# Fitting a nanobody to an invasion associated locus B protein

The target is an invasion associated locus B family protein from Pseudomonadota, or possibly one domain of it. The site spans several strands and their neighboring loops, with a mix of hydrophobic and charged side chains.

Target sequence: MTMDIKKRTISIARNALPVLALAIGLNAATSAAQEVSLPGGANSLQEVHGDWVVTCAISGEGAQAAKSCSMSQEQQDGNSRQRIIAVEIQPSPEGDRATLVLPFGLSLAAGAKLQIDDGAPGQALSFRTCLPGGCIISTTFDEEMREALRSGAELKVHATADGGRETVFAISLRGFGGALNRTAELAG

Starting nanobody: QVQLQESGGGLVQAGGSLRLSCAASGQTFTIKSMGWFRQAPGKEREFVALIFLGDGDAYYADSVQGRFTISRDNAETTVYLQMNSLKPEDTAVYYCAASSSAIAILMRDYQYWGQGTQVTVSS

Computed backbone of the complex, before any changes:
């Protein structure tokens, strides 16, 4: 008699099923969110977006590793290469932290006002201090300011020269929106 | 090329003190400014203190003014951060940074960064 009625196949199929399900569950729990990284596994990144530069770097190892991203623009005198003005921005959901570096020779008491294109200038911002590299303003851009910057062509910084004359520094917004999006995306 | 190595971090109770060190090695004669930054988990990296190596002038974030002191060893490209009256809010990884610019202010002005040292202040 050649017909084997032993239900060998049924027994084998049932035993394999529980082991497979358990292994899948364990693998799905582990991976994803452990590492601070940049595209391609790089430890640093610099990207140009119009007139803005996006910069990220990873510092530290293991549990101390941290990623820091910002976007910046610097203008230098064409002959001396000395900095005229710089802006560095760290975007976040709570607001965009901005640091402006302005040249010496300004009335610190008058502060500076920000204007986008031909819009109304904002309230005067106070200088925090002056260092050997320039005079510093720290501020936070709210959502309304962020959207105005995305759609504008120029951010004008109105300061007062020592002696009373108005001085205007123009910061290009070419590429600002792309840089802002990319910086926020890279920061995570 | 310049390498930076921090040391001196650890666990301390509120009101306590720690002293951080940062030793620079490599082409250290190119370094004009050094500073300390810190970053708590999920927070932005923030400025703590800087020193210009030429004249030794030091500048501080408002949150640490009067409690922290940055200093330098003139014979070596080494800076120190003396941290007194520590608060739980000072808990962070502290990074040493160095710049070839004698006018460094922004994070983009610092070309070299250390690996970080953890400071934990318990309440």
């Amino acid at each position: 008699m050649t017909m084997d009625i032993k239900k060998r196949t049924i027994s084998i199929a049932r035993n394999a099923l529980p082991v497979l399900a358990l292994a899948i569950g364990l693998n799905a729990a582990t991976s994803a969110a452990q590492e601070v990284s940049l595209p391609g596994g790089a430890n640093s990144l610099q990207e140009v977006h119009g007139d803005w530069v996006v910069t990220c770097a990873i510092s530290g190892e293991g549990a101390q590793a941290a990623k820091s991203c910002s976007m910046s623009q610097e203008q230098q005198d064409g002959n001396s290469r000395q900095r005229i003005i710089a802006v560095e921005i760290q975007p976040s959901p709570e607001g965009d932290r901005a640091t402006l570096v302005l040249p010496f020779g300004l009335s610190l008491a008058a502060g500076a006002k920000l204007q986008i294109d031909d819009g109304a200038p904002g309230q005067a911002l106070s200088f925090r201090t002056c260092l050997p590299g320039g005079c510093i303003i720290s501020t936070t851009f709210d959502e309304e300011m962020r959207e105005a910057l995305r759609s504008g062509a120029e951010l004008k910084v109105h300061a007062t020269a020592d002696g009373g004359r108005e001085t205007v520094f123009a910061i290009s917004l070419r590429g600002f929106g792309g840089a802002l999006n990319r910086t926020a995306e890279l920061a995570g | 090329q310049v390498q930076l190595q921090e040391s001196g971090g650890g666990l301390v109770q509120a009101g306590g003190s720690l002293r951080l060190s940062c030793a620079a090695s490599g082409q250290t004669f190119t370094i004009k400014s050094m500073g300390w930054f810190r970053q708590a988990p999920g927070k932005e990296r923030e400025f703590v203190a800087l020193i210009f190596l030429g004249d030794g002038d030091a500048y501080y974030a408002d949150s640490v003014q009067g409690r922290f002191t940055i200093s330098r060893d003139n014979a070596e490209t080494t800076v120190y951060l003396q941290m007194n009256s520590l608060k739980p809010e000072d808990t962070a990884v502290y990074y040493c940074a160095a710049s070839s610019s004698a006018i460094a202010i922004l994070m983009r002005d610092y070309q070299y960064w250390g690996q970080g040292t953890q400071v934990t202040v318990s309440s």

Residues are numbered sequentially along each chain, not by an antibody scheme. The structures and outcomes here are all model predictions, so experiments might show different effects on binding.

The nanobody meets the target with two binding loops, CDR2 and CDR3, and part of its framework. Each mutant is made from, and compared with, the best design so far, called the template. All swaps are in the nanobody.

## 1. Aspartate at 59

What happens with aspartate in place of Tyr59, in CDR2? The mutant is predicted to bind much more tightly and becomes the template.

Tyrosine lies against the target's Leu131 and Pro132. Aspartate keeps the Leu131 contact, meets Thr129 and forms a salt bridge with the target's Arg128, a pairing of opposite charges that probably drives the gain. The nanobody's Leu50 also settles against Leu131, and its Glu46 pairs with the target's Arg97.

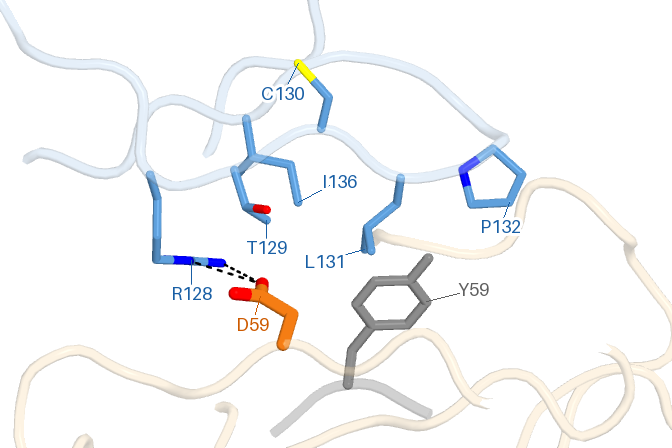
Aspartate in place of Tyr59, with the old side chain gray, the new one orange and target residues, including Arg128 and Leu131, blue. Only one of the repeated predictions is pictured each time, with dashes for its possible hydrogen bonds; the text counts only contacts that most of the models share.

## 2. Asparagine at 59

How does asparagine in place of Asp59 fare? The predicted effect is strongly negative, and aspartate stays.

Asparagine is nearly the same shape but neutral. It offers the target's Arg128 a hydrogen bond instead of a salt bridge and loses touch with Thr129, which suggests that the charge matters.

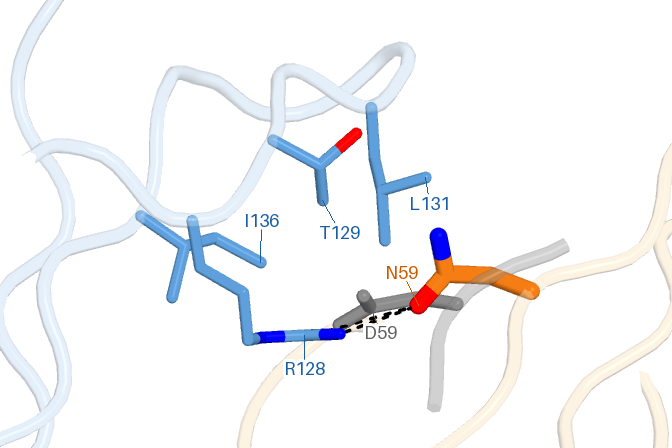
Asparagine in place of Asp59, beside the target's Arg128, Thr129 and Leu131.

## 3. Tyrosine at 106

In CDR3, what comes of tyrosine in place of Leu106? It is predicted to destabilize the complex greatly and is dropped.

Leucine rests on the target's strand residues Glu88, Thr99 and Val101. A bulky ring may not fit there, but the mutant cannot be placed reliably, so its contacts are unknown.

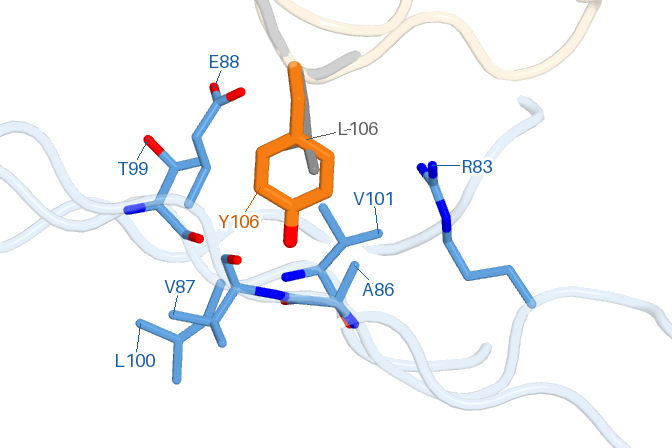
Tyrosine in place of Leu106, laid onto the earlier pose near the target's Glu88, Thr99 and Val101.

## 4. Tyrosine at 106, lysine at 107

What if tyrosine in place of Leu106 comes with lysine in place of Met107? This mutant is far inferior by the score, and neither swap is kept.

Met107 uses its backbone to hydrogen bond with the target's Glu88, and the mutant's arrangement is uncertain. Since the tyrosine alone is very costly, we learn little about lysine.

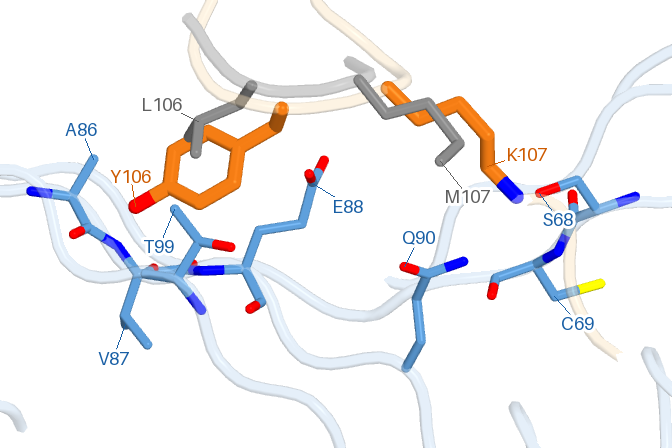
Tyrosine in place of Leu106 and lysine in place of Met107, laid onto the earlier pose near the target's Glu88 and Gln90.

## 5. Valine at 105, tryptophan at 109

How does CDR3 take valine in place of Ile105 and tryptophan in place of Asp109? Predicted binding is much weaker, so the template stands.

Ile105 nestles in a hydrophobic patch made of the target's Val101, Leu131, Gly133, Gly134 and Ile136, while Asp109 forms a salt bridge with the target's Arg83. Valine might underfill the patch, and tryptophan has no charge to offer. Neither swap is isolated, and no dependable structure emerges.

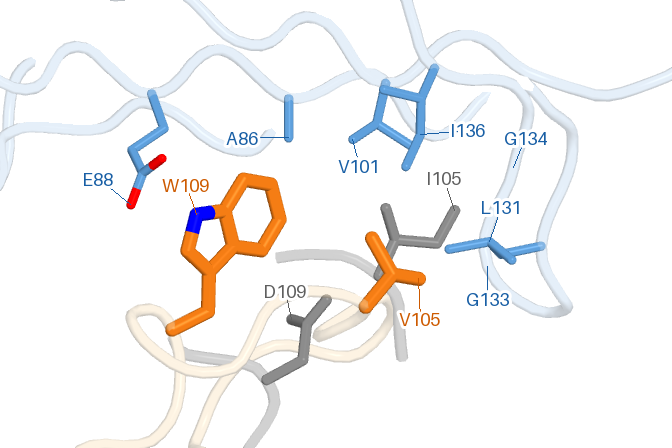
Valine in place of Ile105 and tryptophan in place of Asp109, with the target's Val101, Leu131 and Ile136.

## 6. Histidine at 106

What about histidine in place of Leu106? The predicted effect is large and negative, so leucine remains.

Where the histidine would sit is unclear. A flat, polar ring is plausibly a poor substitute for leucine's branched hydrocarbon against the target's Thr99 and Val101.

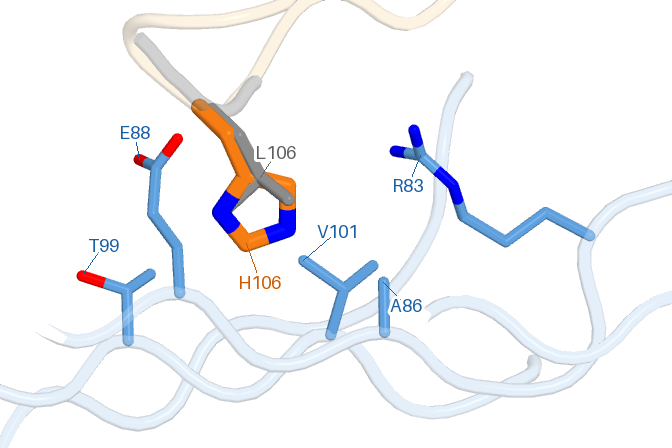
Histidine in place of Leu106, laid onto the earlier pose near the target's Glu88, Thr99 and Val101.

## 7. Methionine at 105, glutamate at 109

What follows from methionine in place of Ile105 and glutamate in place of Asp109? The pair is predicted to destabilize the complex sharply and is discarded.

Methionine touches the same patch as isoleucine. Glutamate keeps the bridge to the target's Arg83 but approaches its negative Glu74, and the nanobody's Asp59 loses some packing. With so much preserved, the contacts do not fully explain the loss.

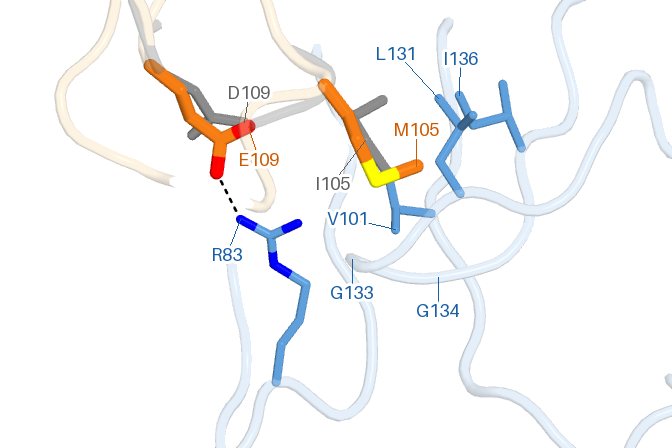
Methionine in place of Ile105 and glutamate in place of Asp109, with the target's Arg83, Val101 and Leu131.

## 8. Arginine at 106

What does arginine in place of Leu106 do? The mutant is predicted to bind far more weakly and is set aside.

Arginine could in principle pair with the target's Glu88, but no trustworthy pose supports that. Like tyrosine and histidine, it brings polar atoms to a spot that seems to prefer a compact hydrophobic side chain.

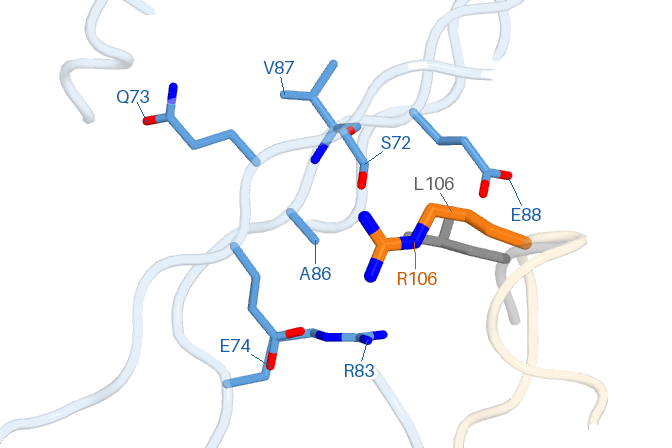
Arginine in place of Leu106, laid onto the earlier pose near the target's Glu74, Arg83 and Glu88.

## 9. Tyrosine at 105

How does tyrosine in place of Ile105 compare? By the score it is far inferior, and isoleucine stays.

The target's patch around Val101 and Ile136 may lack room for a large ring with a hydroxyl group. That remains an inference, because the mutant's position on the target is unresolved.

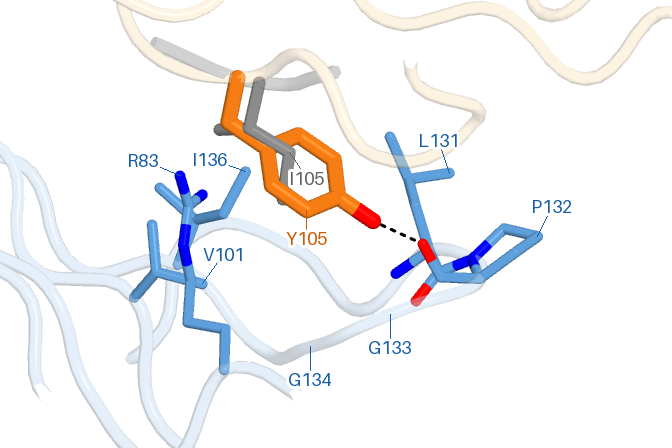
Tyrosine in place of Ile105, with the target's Val101, Leu131 and Ile136.

## 10. Valine at 103

Earlier in CDR3, what is the effect of valine in place of Ile103? Predicted binding is essentially unchanged, and the template is retained.

Isoleucine touches the target's Arg83 and Gly133, and valine its Pro132 and Gly133. Trading one neighbor for another appears to cost little.

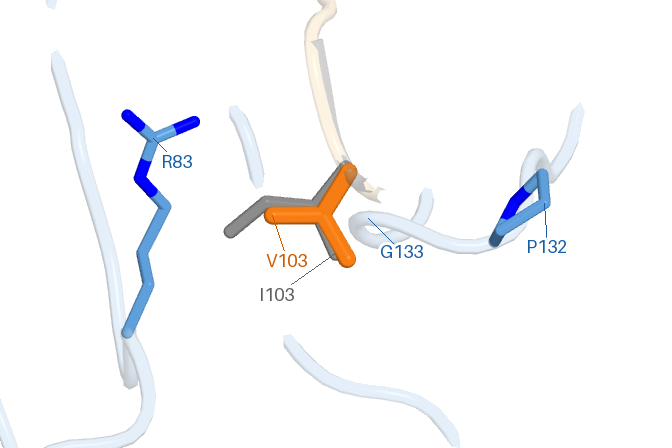
Valine in place of Ile103, beside the target's Arg83, Pro132 and Gly133.

## 11. Valine at 52

Back in CDR2, what about valine in place of Phe52? The swap is predicted to stabilize the complex and enters the template.

Phenylalanine contacts the target's Leu131 and Pro132, whereas valine reaches only Pro132. The nanobody's Asp59 also leaves Leu131, but the backbone of its Tyr60 gains a hydrogen bond with the target's Arg128. Perhaps the smaller side chain lets the loop settle more comfortably.

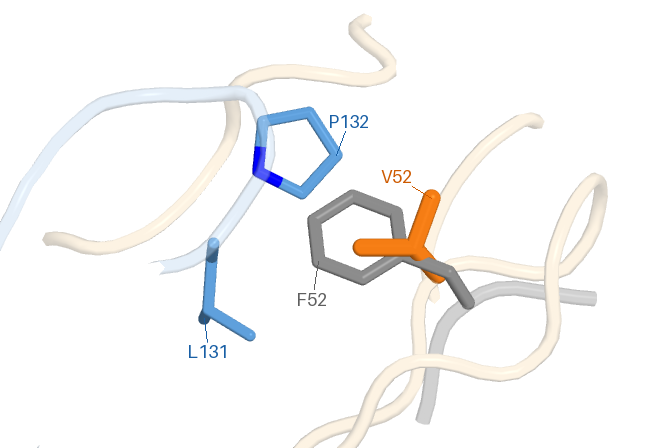
Valine in place of Phe52, beside the target's Leu131 and Pro132.

## 12. Arginine at 52, tyrosine at 59

What results from arginine in place of Val52 and tyrosine in place of Asp59? The predicted effect is strongly negative, and both are dropped.

Arginine touches the target's Pro132, as valine does. Tyrosine returns to the target's Leu131 and Pro132, giving up the salt bridge with Arg128. Earlier swaps at 59 make that the likely cause, though arginine may contribute.

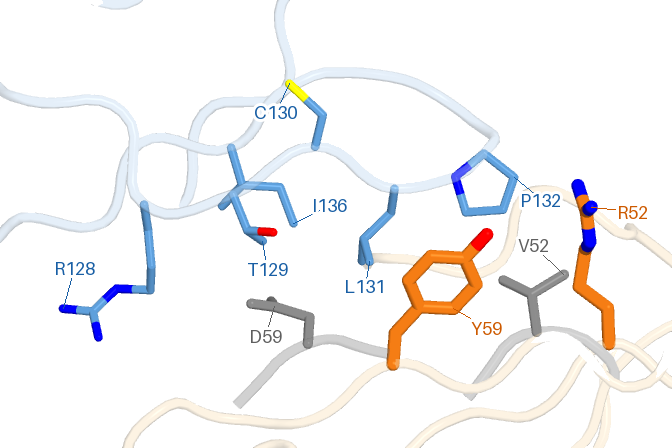
Arginine in place of Val52 and tyrosine in place of Asp59, with the target's Arg128, Leu131 and Pro132.

## 13. Glutamine at 59

Where does glutamine in place of Asp59 lead? It gives much weaker predicted binding, so aspartate stays.

Glutamine leans on the target's Leu131 and loses both Arg128 and Thr129. Every neutral residue tried at 59 trails aspartate, which again points to charge.

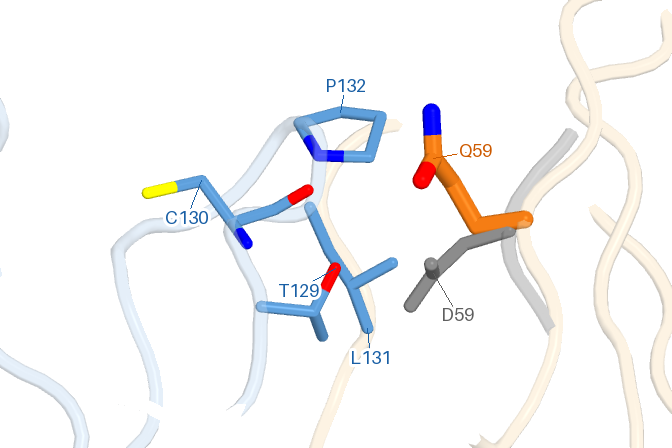
Glutamine in place of Asp59, with the old binder laid onto the new pose near the target's Thr129 and Leu131.

## 14. Arginine at 105, tyrosine at 108

How do arginine in place of Ile105 and tyrosine in place of Arg108 fare? Together they are far inferior by the score, and the template holds.

In the template, Arg108 hydrogen bonds to the target's Ser72 and, through its backbone, to Glu88. The mutant has no reliable placement. A charge in the hydrophobic patch around Ile105 is a plausible problem, but the swaps cannot be separated.

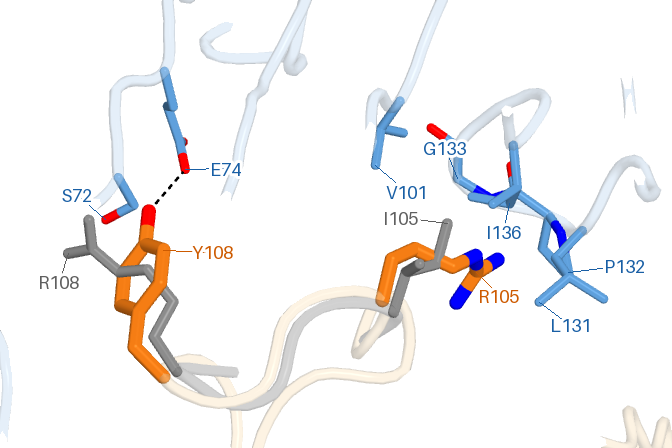
Arginine in place of Ile105 and tyrosine in place of Arg108, with the target's Ser72, Glu74 and Val101.

## 15. Serine at 57, arginine at 106

What happens with serine in place of Asp57, in CDR2, and arginine in place of Leu106? The combination is predicted to destabilize the complex greatly and is not kept.

Asp57 only grazes the target's Leu131 and Pro132, and the mutant's contacts cannot be read with confidence. Arginine at 106 is very costly alone in mutant 8, so it could account for the loss.

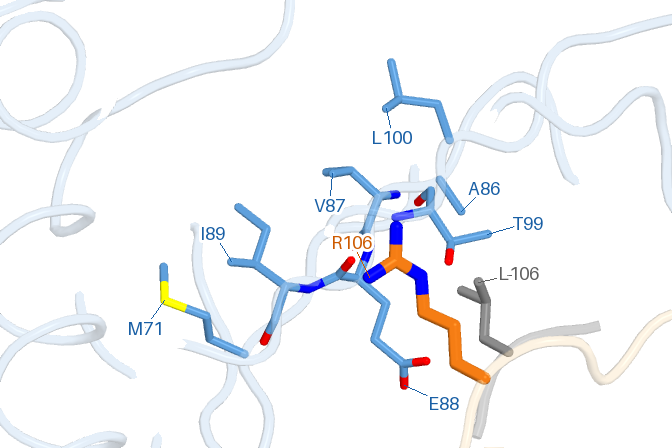
Arginine in place of Leu106, laid onto the earlier pose near the target's Ala86, Glu88 and Thr99.

## 16. Aspartate at 103, lysine at 108

What comes of aspartate in place of Ile103 and lysine in place of Arg108? The predicted effect is positive, and both join the template.

Aspartate keeps the contact with the target's Gly133. Lysine retains the backbone bond to the target's Glu88, rests against Ser72 instead of hydrogen bonding to it, and forms a salt bridge with Glu74. That bridge may outweigh the like charges now close together: Lys108 with the target's Arg83, and Asp109 with its Glu74. Neither swap is tested alone, so neither can claim the gain.

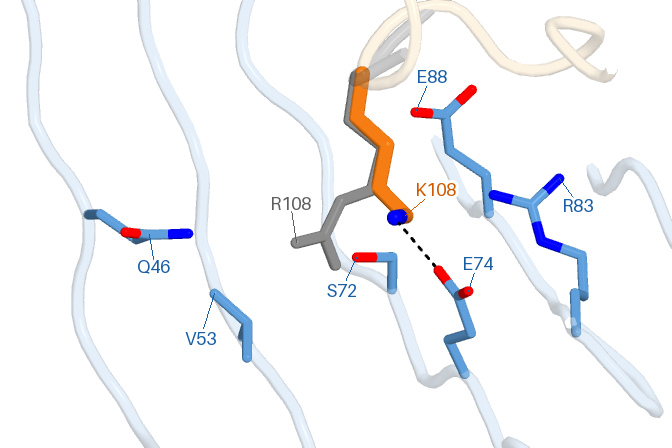
Lysine in place of Arg108, among the target's Ser72, Glu74, Arg83 and Glu88.

## 17. Methionine at 103, asparagine at 109

What about methionine in place of Asp103 and asparagine in place of Asp109? This mutant is predicted to bind much more weakly and is discarded.

Methionine adds a contact with the target's Pro132, but asparagine finds no lasting partner. The bridge to the target's Arg83 disappears, as does the one from the nanobody's Lys108 to the target's Glu74. These losses probably matter, although methionine may share the blame.

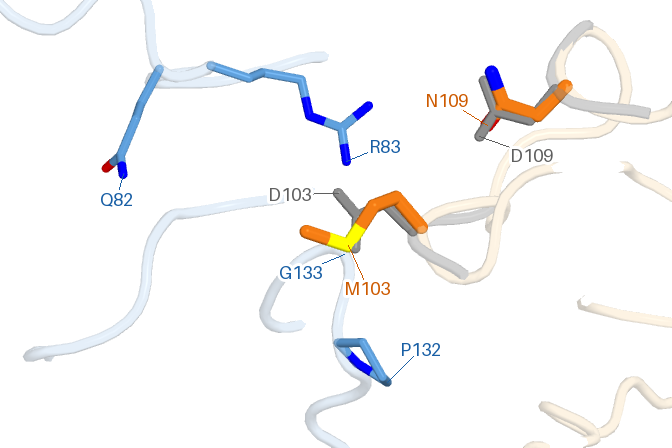
Methionine in place of Asp103 and asparagine in place of Asp109, with the target's Arg83, Pro132 and Gly133.

## 18. Glutamine at 109

What does glutamine in place of Asp109 do? It is inferior by the score, and aspartate remains.

Glutamine only brushes the target's Arg83. The nanobody's Lys108 again loses its bridge to the target's Glu74, though it gains a hydrogen bond to Ser72. Asp109 may therefore both pair with Arg83 and help the lysine sit near that positive charge.

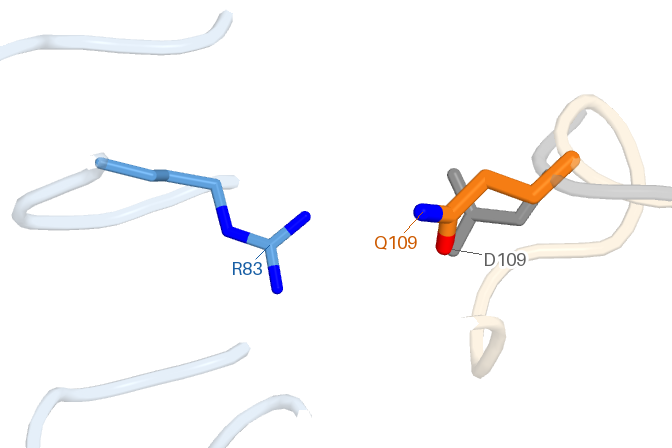
Glutamine in place of Asp109, beside the target's Arg83.

## What this target wants from a binder

The best design is mutant 16, predicted to bind far more tightly than the start, with a confidently modelled interface. It carries valine in place of Phe52, aspartate in place of Tyr59, aspartate in place of Ile103 and lysine in place of Arg108.

Final nanobody: QVQLQESGGGLVQAGGSLRLSCAASGQTFTIKSMGWFRQAPGKEREFVALIVLGDGDADYADSVQGRFTISRDNAETTVYLQMNSLKPEDTAVYYCAASSSADAILMKDYQYWGQGTQVTVSS

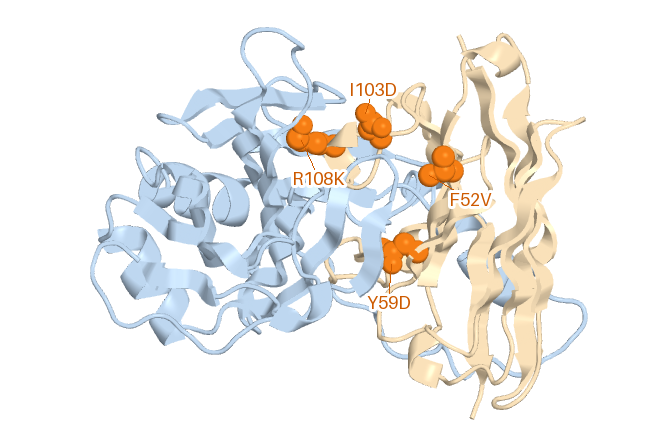
The final complex, with the target pale blue, the nanobody pale orange and side chains that differ from the start as orange spheres.

The predictions favor a hydrophobic center flanked by matched charges. In the center, the nanobody's Ile105 covers the target's Val101, Leu131 and Ile136, and Leu106 lies over the target's Thr99 and Val101. On one flank, Asp59 pairs with the target's Arg128. On the other, Lys108 and Asp109 meet the target's Glu74 and Arg83. Framework residues such as Arg45 and Tyr95 add contacts, though no swap tests them.

Position 52 does better with valine than with phenylalanine, and position 103 appears tolerant. The predictions argue against neutral residues at 59 or 109, and against rings or positive charges at 105 or 106, where they favor the branched hydrocarbon side chains of isoleucine and leucine.